# Shaping a minibinder against an S-layer homology domain protein

The target is an S-layer homology domain-containing protein from uncultured Agathobaculum sp.

Target sequence: MTFKQVLSYFLTGAAVLSVTTTALAADIPADVRASVWYHPAVEYVLENGLMDTAGQDAFAPDDPVTRRQAADAICRGAKRRGQGQALPVTDAAQAVRLLPGAADGAITREELAVLLAWYDRLLRGGETAPIGRWDDADRELRSFTDYDAVSAWARDSITLCLADDLLHGNVDGSFGPQEPVTRAELAQVLYNVAHR

Starting binder sequence: NENIEFHIEILALLLQYNEGYVDEKFKKKVQKFLAKMVEYFEKGNFKKLKKEAKKFKKYLKKQKKVETIVTFPMIIILDRIIYEIEK

The two are predicted to dock like this:
Amino acid sequence: MTFKQVLSYFLTGAAVLSVTTTALAADIPADVRASVWYHPAVEYVLENGLMDTAGQDAFAPDDPVTRRQAADAICRGAKRRGQGQALPVTDAAQAVRLLPGAADGAITREELAVLLAWYDRLLRGGETAPIGRWDDADRELRSFTDYDAVSAWARDSITLCLADDLLHGNVDGSFGPQEPVTRAELAQVLYNVAHR
Amino acid sequence: NENIEFHIEILALLLQYNEGYVDEKFKKKVQKFLAKMVEYFEKGNFKKLKKEAKKFKKYLKKQKKVETIVTFPMIIILDRIIYEIEK
């Protein structure tokens, strides 16, 4: 590649990037309307480098998130908020190994709960969770209409997420443990963790 | 299998990372669980490995004087080990 070709790519790429939405400019991609409930969360994750856009002028809020992508976003969040705390499994590639599914498969809500519970200390900036909310969270988990769909290995992680307000049940009284997680939902979770 | 071995190693690292947050009684109890789990894994006795992991999880959940920030990552790892044995 010649110097003129490299310079042309820089000028063309810089112009395209300067015209397209950037996280630093707080320009929210067009597919995230200002009236949607997750708009502040998308703004937060883009401005803080926790998630990336899905392309030119797109966030893709309804797209499913892979296990690798969710682990990457959560790890970025944990690194920004961790204050010298250390924990094994601090990169996204190792974090995916905490989950039973393939890295490029869609993460489920109960699998997301495992990642959130793992990084809870770092996501909280080193603060400890109050233990006294555990019994209430356990009762809430057991009251979900789809409790029987919760995997045995996820139950305690979901309980922690409920106790720590990292995740919530759905409006219809379900938890949706096997449902895929969307990019908008992941953004909202990361926003909620930072603003609680 | 390699996933089980990985998770046992992380479990040992978790104890090391948290040694400043726990007393010697808790540390020695956890070391006992780990030693038995390593022995059963090396012998290929996955039935006993599963039983020991479940005992370890029950012990952790009963610890009122140990912060959940210490015990819960261990619980996640134990749940993963149990899942790998049962699948």

Every structure here is predicted, and every effect on binding is computed from those models rather than measured.

## Along helix 1

If the binder is given N18E, it will likely bind the target about as well as before, according to the prediction. Neither asparagine nor glutamate keeps up a contact from this helix 1 position, so the new charge has no obvious partner. The starting design remains the running best.

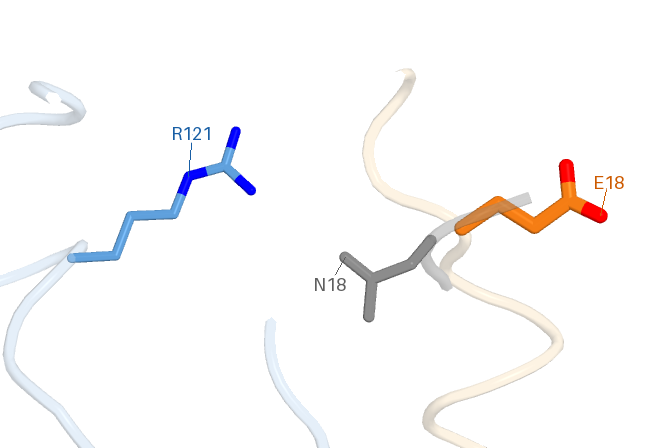
N18E near target R121, with the old side chain in gray, the new one in orange and the target in blue. Each close-up shows one of several predicted models, with close polar atoms joined by dashes; a bond that most other predictions lack is treated as absent in the text.

For the N3E variant, the computed result is a gain in binding over the running best. The asparagine, near the start of helix 1, only grazes target R97, whereas glutamate forms a salt bridge with it. The extra reach and negative charge plausibly account for the gain, and N3E is carried forward.

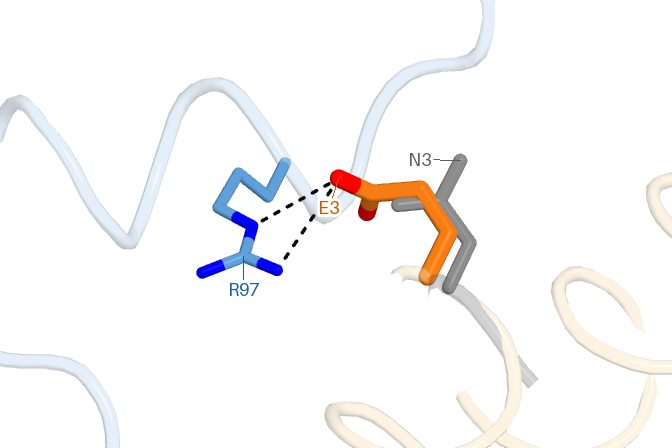
N3E beside target R97.

The predicted interaction between the target and the L14W variant suffers badly. Leucine and tryptophan both lie against target P88 and W118, and binder N18 even picks up a hydrogen bond to target R121, so the contacts do not explain the loss. The indole may simply be too bulky here. L14 stays.

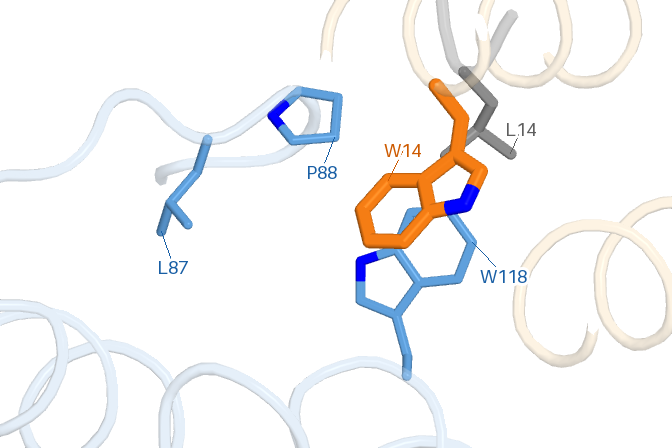
L14W with target L87, P88 and W118.

## The face of helix 4

Next is F72A: modelled binding improves over the running best. The phenylalanine on helix 4 touches target A117, W134, D156, S157 and L160, of which alanine keeps only L160. Elsewhere, though, binder I75 and D79 come against target D156, and binder R80 adds a hydrogen bond to the backbone of target L98. Removing the ring seems to let the rest of the helix seat better. F72A joins N3E.

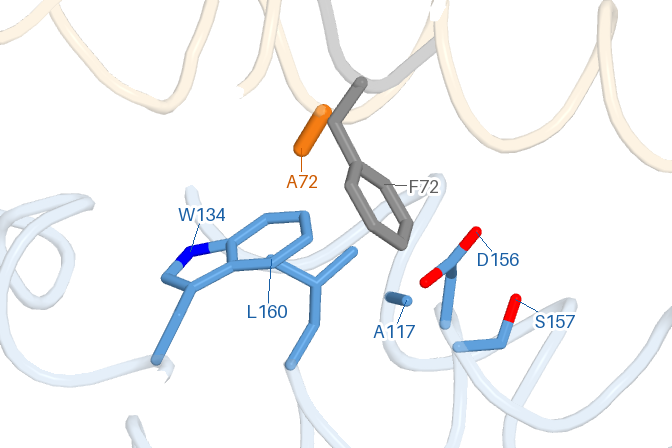
F72A among target A117, W134, D156, S157 and L160.

The grip of the D79A variant on the target is predicted to loosen sharply. The aspartate rests against target W153 and D156, while alanine reaches only W153. Removing a negative charge next to D156 looks attractive on paper, but the contact or some other role of the aspartate apparently outweighs the repulsion. D79 is retained.

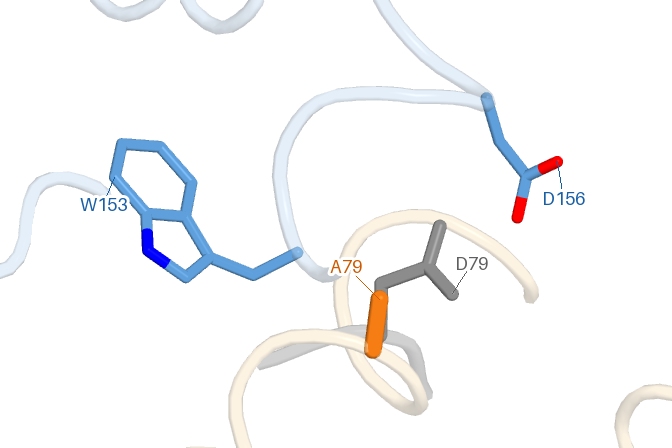
D79A with target W153 and D156.

With I77T in place, computed binding is stronger than for the running best. Isoleucine leans on target W118, which the smaller, more polar threonine hardly reaches. Meanwhile binder Y21 gains a hydrogen bond to target R121 and a contact with target T128, and binder E67 meets target P130. The benefit probably comes from this settling elsewhere. The running best is now N3E+F72A+I77T.

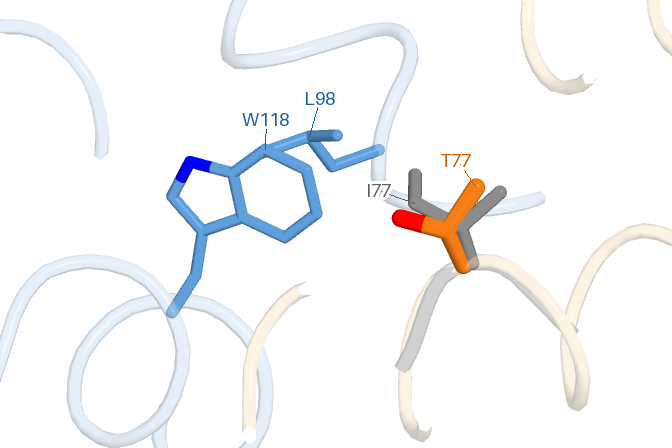
I77T with target L98 and W118.

Given R80L, the binder is expected to bind the target far worse. The arginine donates hydrogen bonds to the target backbone at R97, L98 and L99 and lies against target P100. Leucine cannot make those bonds and touches only L98, while binder Y21, E67 and I69 lose contact with target T128, P130 and D120, respectively. This suggests that R80 anchors the binder to carbonyls exposed at the end of a target helix, and it stays.

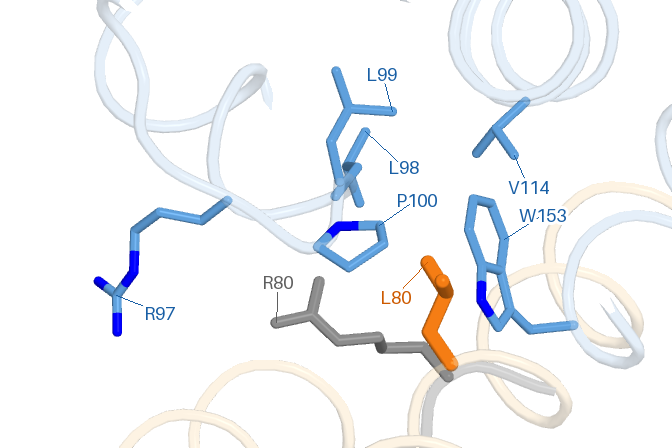
R80L with target R97, L98, L99, P100, V114 and W153.

For the I69R variant, the prediction is parity with the running best. Early in helix 4, isoleucine nestles among target D120, R121, R124, T128 and I131. Arginine instead touches target L122 and R124 and hydrogen-bonds to the L122 backbone, and the binder shifts its position. Some contacts appear, such as binder K64 with target I131, and others go, including the bond from binder Y21 to target R121. The gains and losses seem to cancel, and I69 is kept.

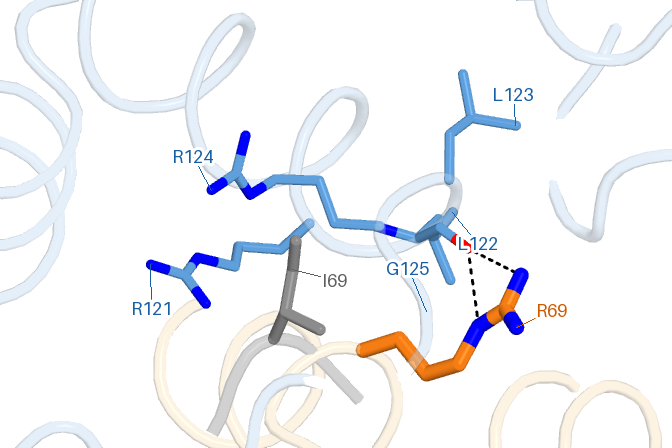
I69R with target R121, L122, L123, R124 and G125, the old binder superimposed on the new pose.

## The target surfaces around P88 and D156

The modelled interaction between the target and the I10T variant suffers. On helix 1, isoleucine covers target P88 and V89; threonine leaves both and touches target W118 instead. Binder H7 and R80 gain contacts with target L98, but these apparently cannot replace a hydrophobic side chain against the nonpolar stretch of loop. I10 stays.

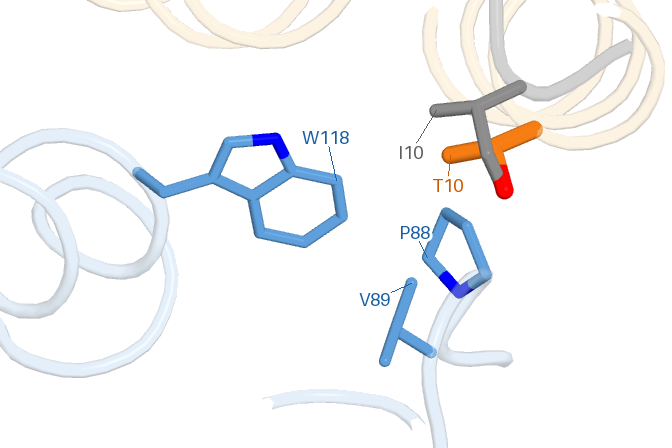
I10T with target P88, V89 and W118.

Back on helix 4 comes D79N: predicted binding deteriorates greatly versus the running best. Asparagine still touches target W153 and trades the like-charge pairing with target D156 for a hydrogen bond, so the local contacts do not explain the result. Further off, binder Y21, K61 and E67 lose contact with target T128, W134 and P130, respectively. Since alanine also does poorly, the charge itself may matter, perhaps by organizing the binder's own basic side chains. D79 remains.

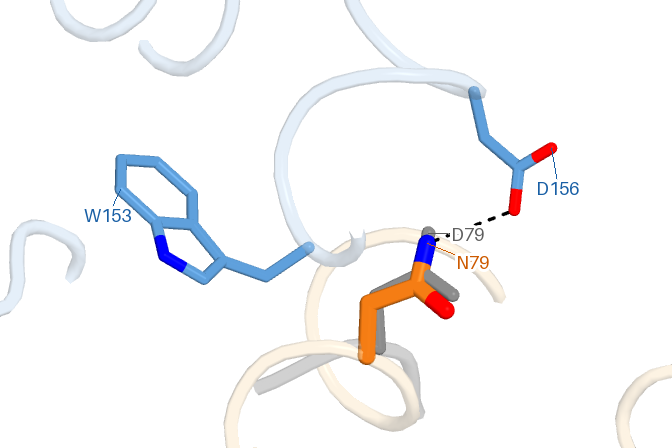
D79N with target W153 and D156.

The predicted grip of the Y17I variant loosens drastically. On helix 1, tyrosine lies along target A86, L87 and P88. With isoleucine the binder cannot be placed reliably, so there are no new contacts to interpret. A short, beta-branched side chain may be unable to cover the loop as the ring does. The substitution is dropped.

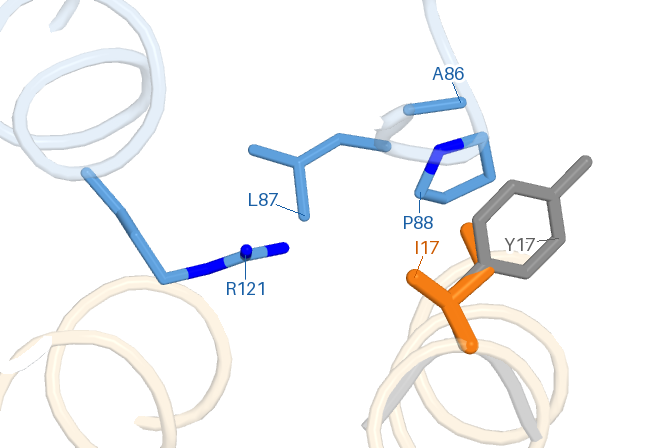
Y17I with target A86, L87, P88 and R121, the variant superimposed on the earlier design's pose.

With Y17L in place, binding is expected to be weaker than for the running best. Leucine keeps the contacts with target A86 and P88 but loses L87. The penalty is milder than with isoleucine, yet both results suggest that hydrophobicity alone is not enough and that the loop suits a broad, flat ring. Y17 stays.

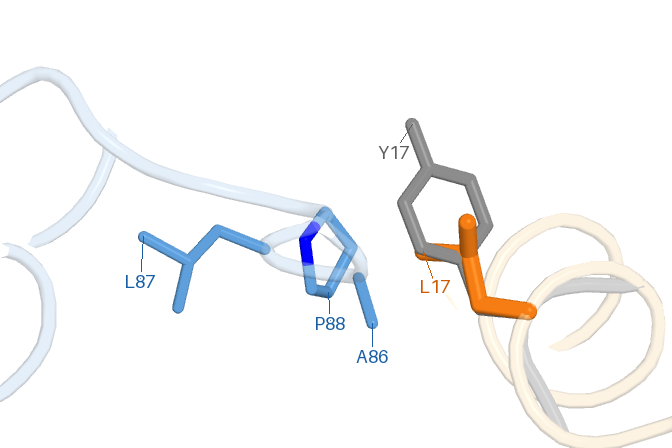
Y17L with target A86, L87 and P88.

## Helix 4 and the loop leading into it

If the binder is given A72I, it is predicted to bind the target worse. Alanine touches only target L160, and isoleucine adds target W134 and D156. Despite some other new contacts, the salt bridge from binder K57 to target D156 goes, as do the contacts of binder K61 with target W134 and binder T68 with target I131. As with phenylalanine, bulk here seems to buy local contact at the expense of the surrounding fit. A72 is kept.

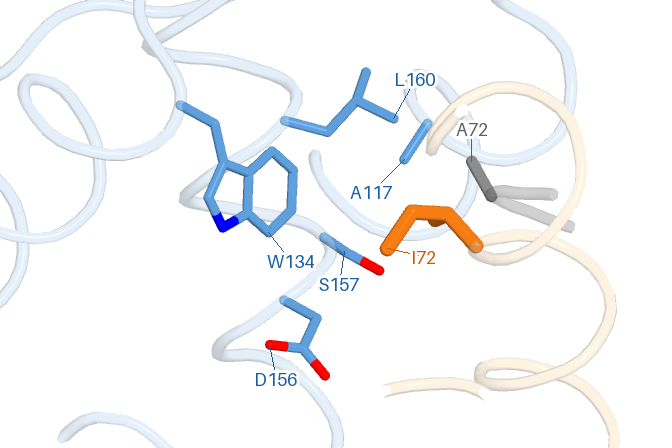
A72I among target A117, W134, D156, S157 and L160.

For the Y83I variant, the computed result is a loss relative to the running best. Near the end of helix 4, tyrosine spans target P100 and W153, whereas isoleucine reaches only W153. Contacts elsewhere also rearrange, and binder K57 again loses its salt bridge. An aromatic ring is probably the better partner for the proline and tryptophan together, and Y83 stays.

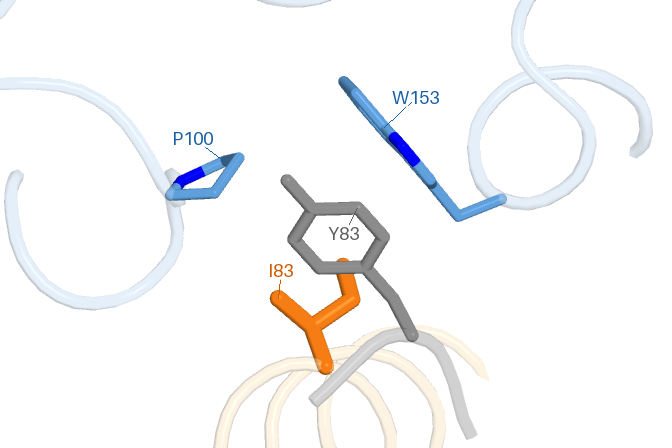
Y83I with target P100 and W153.

The predicted interaction between the target and the E67K variant suffers. From the loop before helix 4, glutamate rests on target P130, while lysine merely brushes target T128. The binder shifts, and its Y21, T68 and I69 lose contact with target T128, W134 and D120, respectively. E67 has no salt bridge with the target to lose, so the cause may be the disturbed seating of this edge. The substitution is not carried forward.

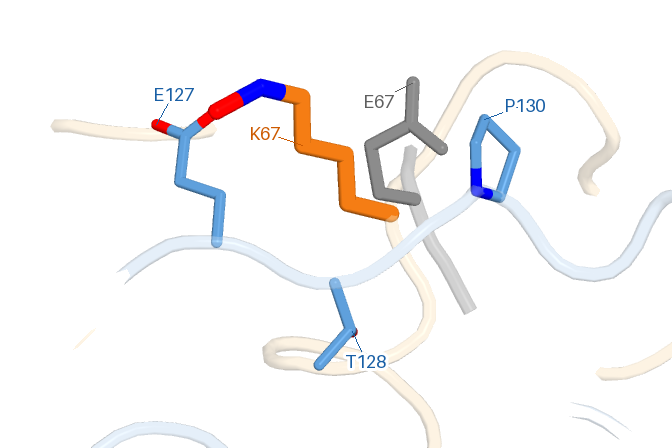
E67K with target E127, T128 and P130.

## The interface as a whole

The best design is N3E+F72A+I77T. It is predicted to bind far better than the starting design, and its interface is modelled with confidence.

Final binder sequence: NEEIEFHIEILALLLQYNEGYVDEKFKKKVQKFLAKMVEYFEKGNFKKLKKEAKKFKKYLKKQKKVETIVTAPMIITLDRIIYEIEK

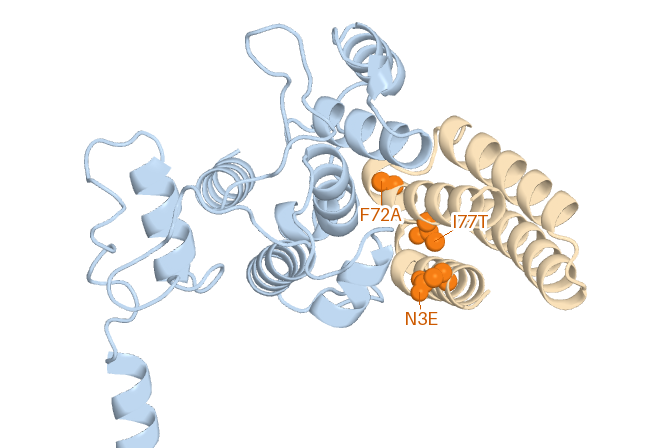
The final complex, with the target in pale blue, the binder in pale orange and the side chains that differ from the start as orange spheres.

On binder helix 1, the predictions favor a glutamate at position 3 to pair with target R97, and a hydrophobic ridge against the target loop around P88: isoleucine at 10, leucine at 14 and tyrosine at 17. On helix 4, they favor arginine at 80 to bond with the target backbone from R97 to L99, tyrosine at 83 across target P100 and W153, and aspartate at 79 despite its closeness to target D156. Smaller side chains do better at binder positions 72 and 77, where alanine and threonine give up contact of their own as other residues gain it.

The predictions argue against added bulk at binder positions 14 and 72, threonine at 10, aliphatic replacements at 17, 80 and 83, a neutral residue at 79 and a reversed charge at 67. Binder positions 18 and 69 tolerate the charged residues tried there, with no predicted benefit.